Side-chain substitutions in a minibinder against heat shock factor-binding protein 1

The target was heat shock factor-binding protein 1, with the sequence: MAEPNSDNIVKNTENEYSTPASDPKNMQEVTQYVQSLLQNMQDKFQSMSDQIINRIDEMGSRVDELEKNITDLMTQAGVENEK

The starting minibinder had the sequence: SSEEEKKLKREILEVGEEYLAEAHRKARKLRKEAKELLEMHKKLGPDEKKQAEFLRKFNKLMKDIDDLKNFKPEKLRDFIEKVAELN

Folding the sequences together gives this model.
Amino acid sequence: MAEPNSDNIVKNTENEYSTPASDPKNMQEVTQYVQSLLQNMQDKFQSMSDQIINRIDEMGSRVDELEKNITDLMTQAGVENEK
Amino acid sequence: SSEEEKKLKREILEVGEEYLAEAHRKARKLRKEAKELLEMHKKLGPDEKKQAEFLRKFNKLMKDIDDLKNFKPEKLRDFIEKVAELN
């Protein structure tokens, strides 16, 4: 049972290049691994900085709510003369 | 209304305003610390000690923000009621 393989040869060429024919211990794969770790670390610090911005904005909104609540309480204490 | 009633209301307003001023003072301080920490991030390199310092300051800032956000008007209302009971 013979296969007509001309198209398969083309697939094998790309598959050969995409296979990790190189050992995971190869310096190229080690370099890519280290680069990935450095990128992950940079992403973590960027995420923390984004969180700082978001949390400060949220804090501002909560302080505004506190100011309104306290002002309402003080107005309630002062409104006795009107009623 | 008597002069005594006006004096009590003024004292309640003064306590409320003092509490607001403290909350705003703390918020300004946390905003300044946040800006300083964001500037530290821009200069942050591979120095492990500087990275650890950033993390420690980040965690403290998050905790201090949470502490300010958890302030509840109920404590102020309780104080106002207690002052009214004493008079």

All structures described here, and every gain, loss or lack of change in binding, are computational estimates rather than measurements.

The first step was A34M, with which the binder was predicted to bind the target far less tightly. A34, in the binder's first helix, had rested against target I56, whereas the methionine variant could not be placed on the target with confidence. Alanine lets two helices approach closely, and a much longer side chain probably had no room there. The starting design remained the running best.

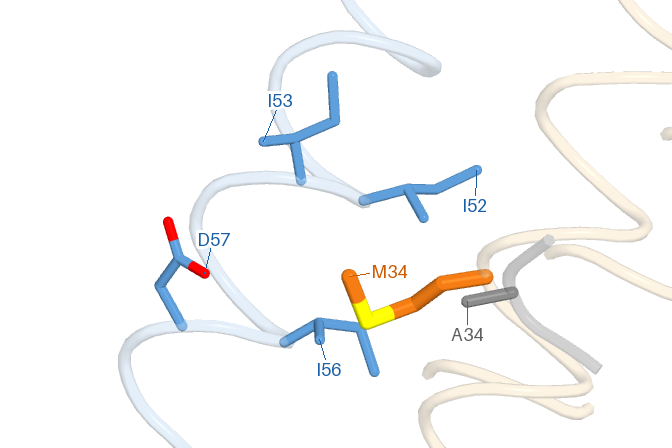
A34M laid onto the earlier pose near target I52, I53, I56 and D57, with the old side chain gray, the new one orange and target residues blue. Here and below, any dashes link polar atoms that lie close in one sampled model; the text follows the consensus of the predictions, so the two can differ.

Predicted binding after L61I deteriorated sharply. L61, in the binder's second helix, had lain against target I52. The isoleucine made no consistent contact with the target, and binder L38 lost its hold on I52 as well. The two isomers are similarly hydrophobic, so shape was the likely cause: isoleucine branches next to the backbone and is less easily accommodated in a helix.

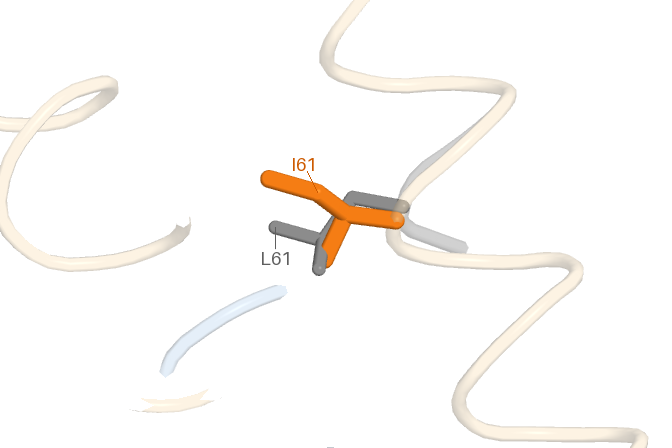
L61I, with the old binder laid onto the new pose and no target residue near enough to be drawn.

Binding was next modelled for H41K, which neither helped nor hurt. H41, in the binder's first helix, had touched target F45, Q46 and S49 and formed a hydrogen bond with S49. Lysine kept the contacts with F45 and Q46 and bonded to Q46 instead. One polar interaction apparently stood in for the other, and the histidine was retained.

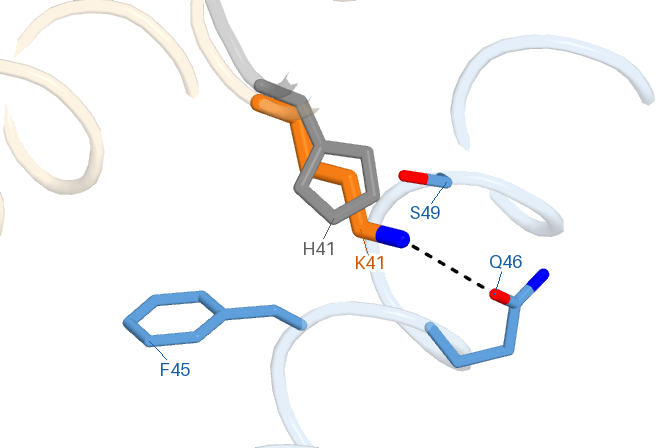
H41K beside target F45, Q46 and S49, with the old binder laid onto the new pose.

When H41W was introduced into the running best, predicted binding declined steeply. No reliable complex emerged in which to follow the histidine's former contacts with target F45, Q46 and S49. Since lysine had been tolerated, the position seemed able to take a flexible polar side chain but not a broad, rigid double ring.

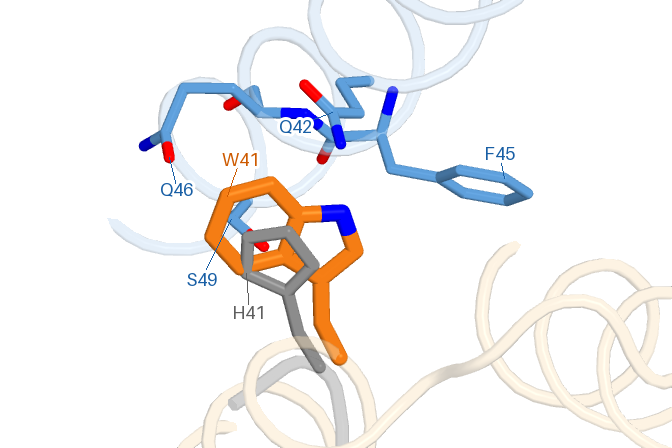
H41W laid onto the earlier pose near target Q42, F45, Q46 and S49.

The model suggested that L44Y greatly hindered recognition of the target. L44 lay in the loop between the binder's helices and leaned on target F45, while the tyrosine variant had no well-defined position on the target. Two aromatic rings can pair favorably, but here the larger side chain may have crowded F45 or disturbed the turn.

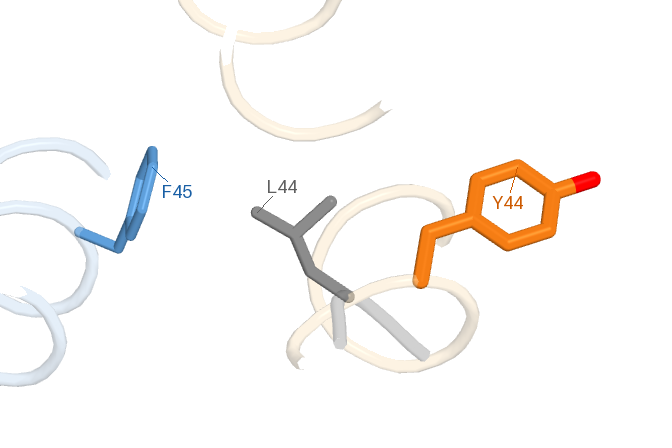
L44Y laid onto the earlier pose next to target F45.

With L61R, the binder appeared in the prediction to bind much less tightly. The leucine had met target I52, and with arginine the model no longer settled on a convincing complex. A charge is costly to bury against a hydrocarbon side chain. Together with L61I, this suggested that the site needed both the nonpolar character and the shape of leucine.

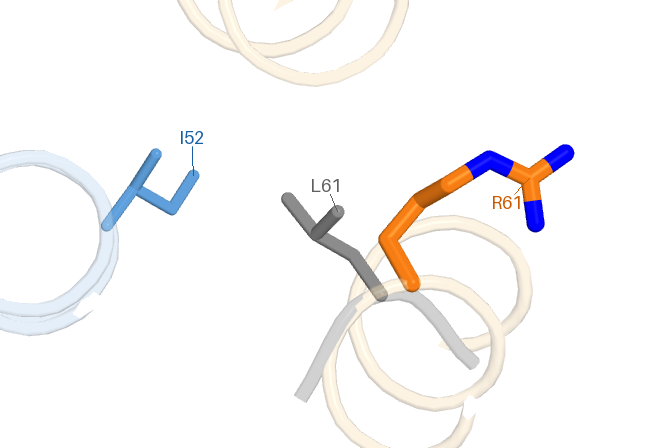
L61R laid onto the earlier pose next to target I52.

Computed binding after I65T deteriorated. I65, in the binder's second helix, had spanned target R55, I56 and M59. Threonine still touched R55 and M59 and formed a hydrogen bond with R55, but did not reach I56. Elsewhere, binder Y19 and H24 gained contacts with target I70 and V63, respectively, and binder M62 lost target Q51 while gaining a backbone hydrogen bond with target R55. These additions evidently did not make up for a smaller, more polar side chain in a hydrophobic patch.

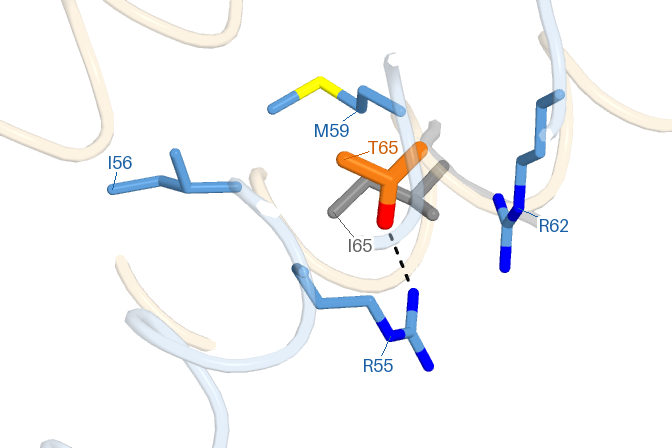
I65T among target R55, I56, M59 and R62.

Binding was evaluated for L13K, which was predicted to help. L13, early in the binder's first helix, had only grazed target M74. Lysine instead lay against V79, in the loop at the target's C-terminus, and binder I12 also came into contact with V79. The hydrocarbon stem of lysine can cover a valine, and its positive tip plausibly suited a tail bearing E80 and E82, although no salt bridge was seen. L13K was carried forward in the new running best.

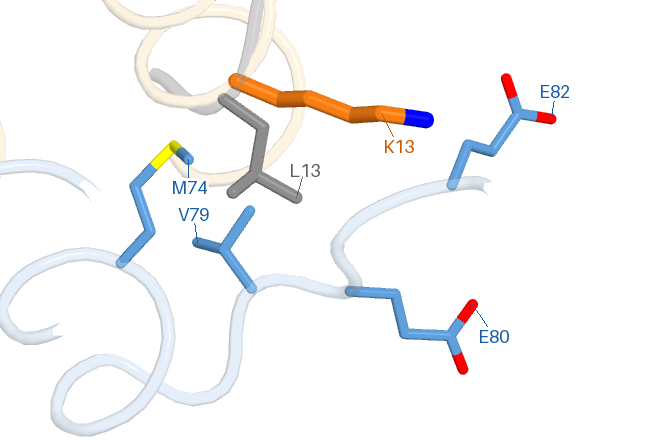
L13K with target M74, V79, E80 and E82.

When L20N was introduced into this running best, modelled binding fell markedly. L20, in the binder's first helix, had fitted against target L66, E67 and I70. Asparagine stayed in touch with E67 and I70 but lost L66. A polar amide was probably a poor replacement for leucine between two hydrophobic target residues, and asparagine is also less favorable in a helix.

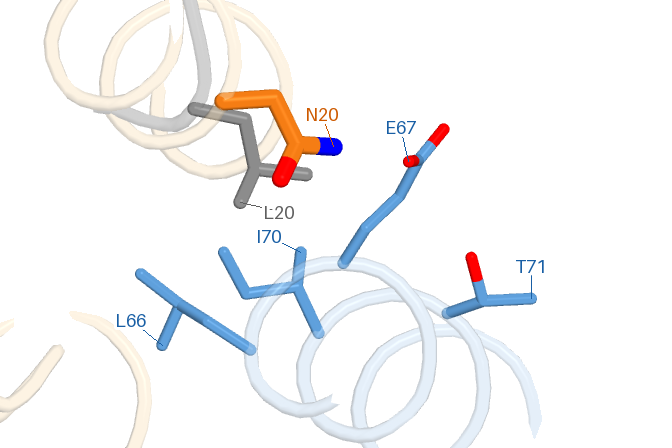
L20N facing target L66, E67, I70 and T71.

The model indicated that F58V severely hindered recognition. The ring of F58, in the binder's second helix, had covered target M48, Q51 and I52, and no trustworthy placement was found for the valine variant. Valine preserved the hydrophobic character but was presumably too short to fill the same space.

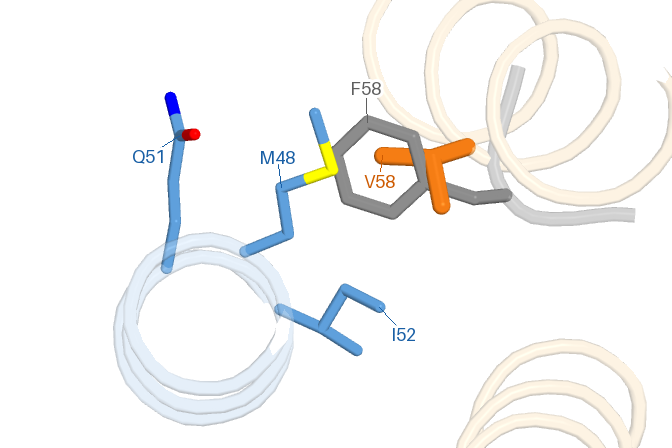
F58V with target M48, Q51 and I52.

With F58N, the binder was likewise expected to bind far less tightly. Of the phenylalanine's three target partners, asparagine kept only M48, and the distant contact between binder I12 and target V79 also disappeared. With both a nonpolar and a polar smaller residue faring badly, the broad surface of the ring seemed to be what mattered.

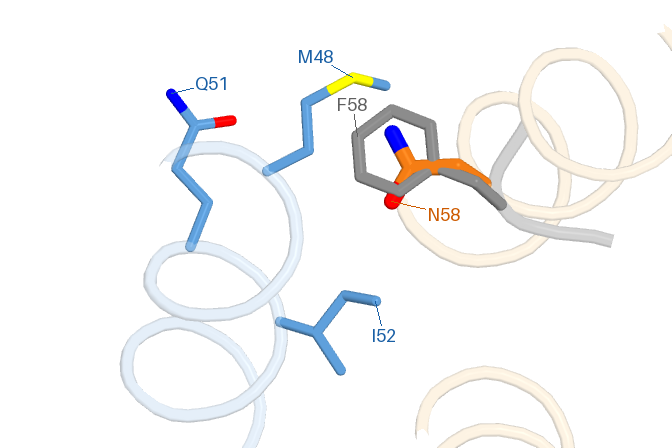
F58N with target M48, Q51 and I52.

Predicted binding after E22K deteriorated. Neither glutamate nor lysine at this position in the binder's first helix touched the target consistently, so the contacts did not explain the result. The charge reversal may have upset electrostatic interactions within the binder itself.

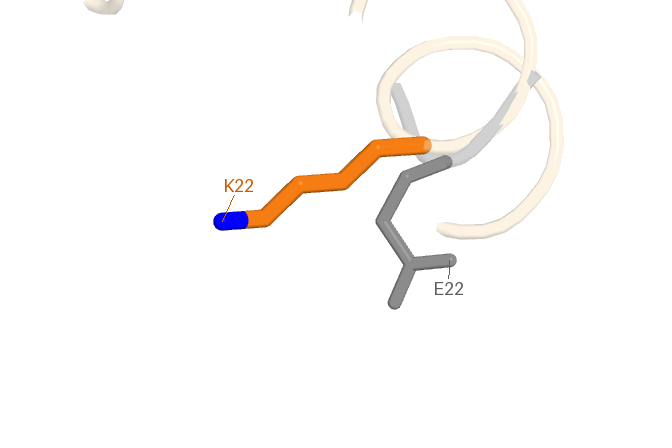
E22K, with no target residue near enough to be drawn.

Binding was computed for R31Y, which hurt it considerably. R31, in the binder's first helix, had lain along target M59. Tyrosine contacted target I56 instead, and binder I65 lost its own contact with I56. The rigid ring thus seemed to intrude on a neighbor's packing, while giving up the methionine that the flexible arginine had covered.

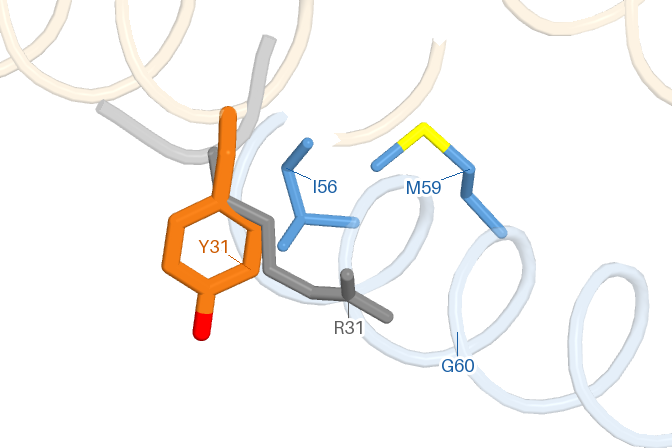
R31Y near target I56, M59 and G60.

When K9S was introduced into the running best, predicted binding declined. K9, near the binder's N-terminus, had rested on target V79, which the short serine scarcely reached. As at binder position 13, the length of lysine appeared useful for engaging the target's tail, and the lost positive charge may also have counted near its glutamates.

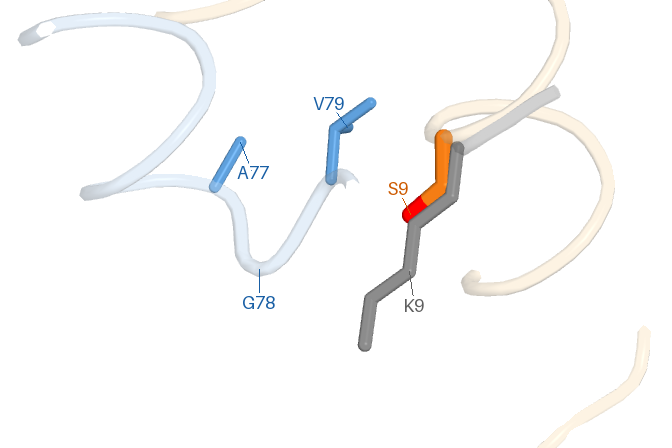
K9S near target A77, G78 and V79.

The model suggested that L55R did not appreciably affect recognition. L55, in the binder's second helix, had touched target F45 and M48, and the arginine retained only F45. The position was probably exposed enough for the stem of arginine to lie on the ring with its charge in solvent. With no gain from the substitution, leucine was kept.

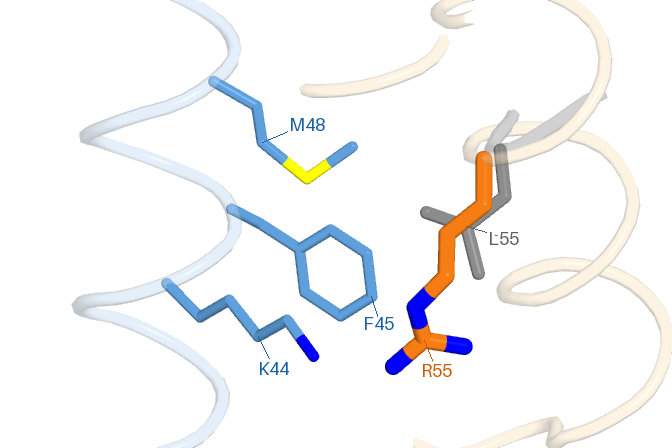
Binder L55R beside target K44, F45 and M48.

With L68M, the binder appeared in the model to bind less tightly. Both leucine and methionine at this position in the binder's second helix contacted target M59, so no change of partner accounted for the loss. The branched leucine may simply have fitted more snugly than the more flexible methionine.

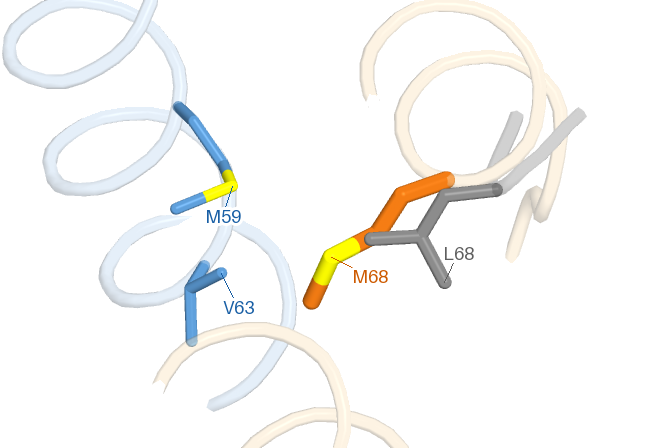
L68M with target M59 and V63.

Computed binding after K72M improved. K72, in the binder's second helix, had made no lasting contact with the target, whereas methionine settled against target R62, V63 and L66. Binder L76 also gained a contact with target N69, and binder K13 a hydrogen bond to the backbone of target E82. The methionine probably covered a hydrophobic surface that lysine had left unused, and it removed a positive charge from the vicinity of R62. K72M joined L13K in the running best.

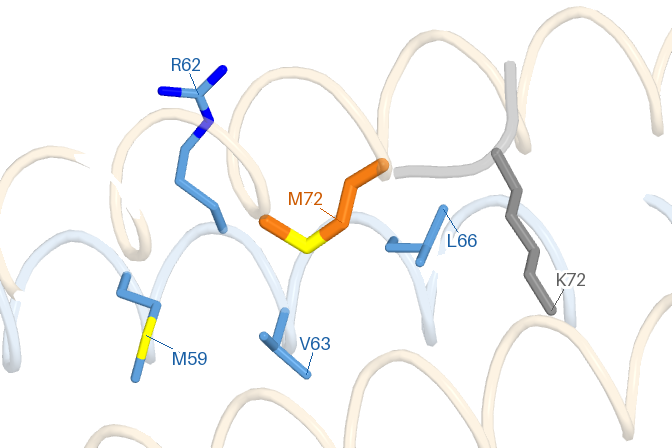
K72M with target M59, R62, V63 and L66, the old binder laid onto the new pose.

Binding was modelled for L20Y, which hurt it badly. Where binder L20 had nestled against target L66, E67 and I70, tyrosine left the arrangement of the complex uncertain. Its ring was probably too bulky for the site. Read alongside L20N, the result pointed to a need for a nonpolar side chain of moderate size.

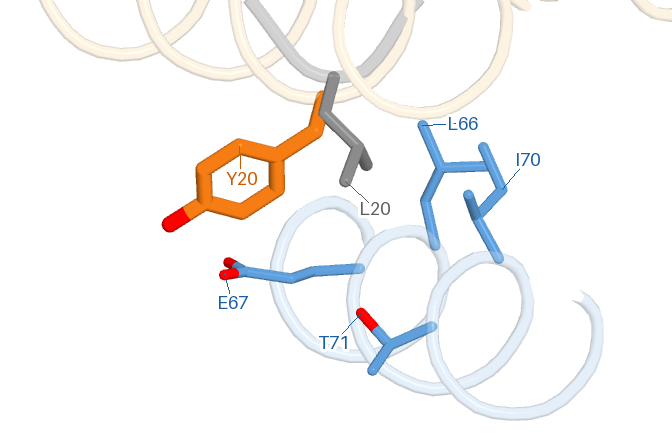
L20Y laid onto the earlier pose near target L66, E67, I70 and T71.

When L55T was introduced into the running best, predicted binding held steady. In this background binder L55 touched only target M48, and threonine did the same. Tolerance of both a small polar residue and a long charged one suggested that this position contributed little at the edge of the interface. The substitution was not carried forward.

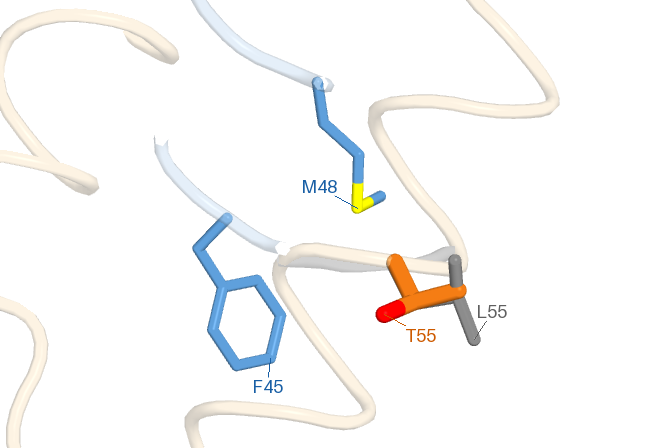
Binder L55T beside target F45 and M48.

The best design overall carried L13K+K72M. It was predicted to bind far better than the starting design, with a confidently modelled interface, and had the sequence: SSEEEKKLKREIKEVGEEYLAEAHRKARKLRKEAKELLEMHKKLGPDEKKQAEFLRKFNKLMKDIDDLKNFMPEKLRDFIEKVAELN

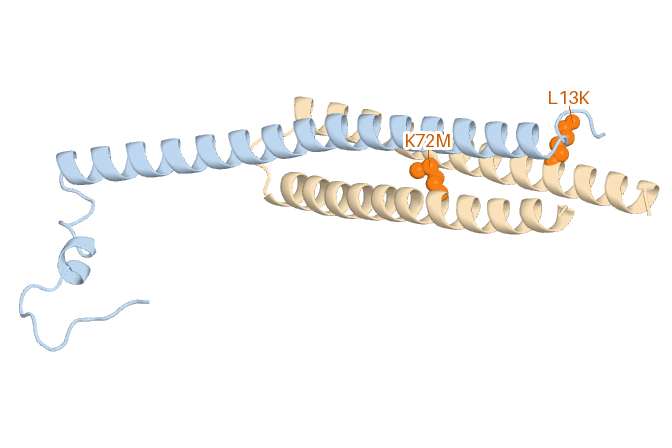
The final complex, with the target pale blue, the binder pale orange and the side chains that differ from the start shown as orange spheres.

Taken together, the predictions favored a binder that covered the target's hydrophobic helical stripe, running from F45 through M48, I52, I56 and M59 to V63, L66 and I70, with closely fitted side chains. On the binder, this meant a large aromatic residue at 58 over target M48 and I52, a small alanine at 34 and an isoleucine at 65 against target I56, and leucines at 20, 44, 61 and 68. A methionine at binder position 72 extended the coverage to target V63 and L66.

Around this core, the predictions favored long, flexible side chains: binder R31 along target M59, and binder K9 and K13 on target V79, with K13 also bonding to the backbone of target E80 and E82 in the final design. Binder position 41 accepted histidine or lysine as a hydrogen-bonding partner, and position 55 was permissive. The changes to avoid, on these estimates, were added bulk at binder positions 20, 34, 41 and 44, a ring at 31, smaller side chains at 9 and 58, and polar or charged residues at 20, 61 and 65. Even conservative exchanges at 61 and 68 were disfavored, as was reversing the charge of binder E22 outside the contact surface.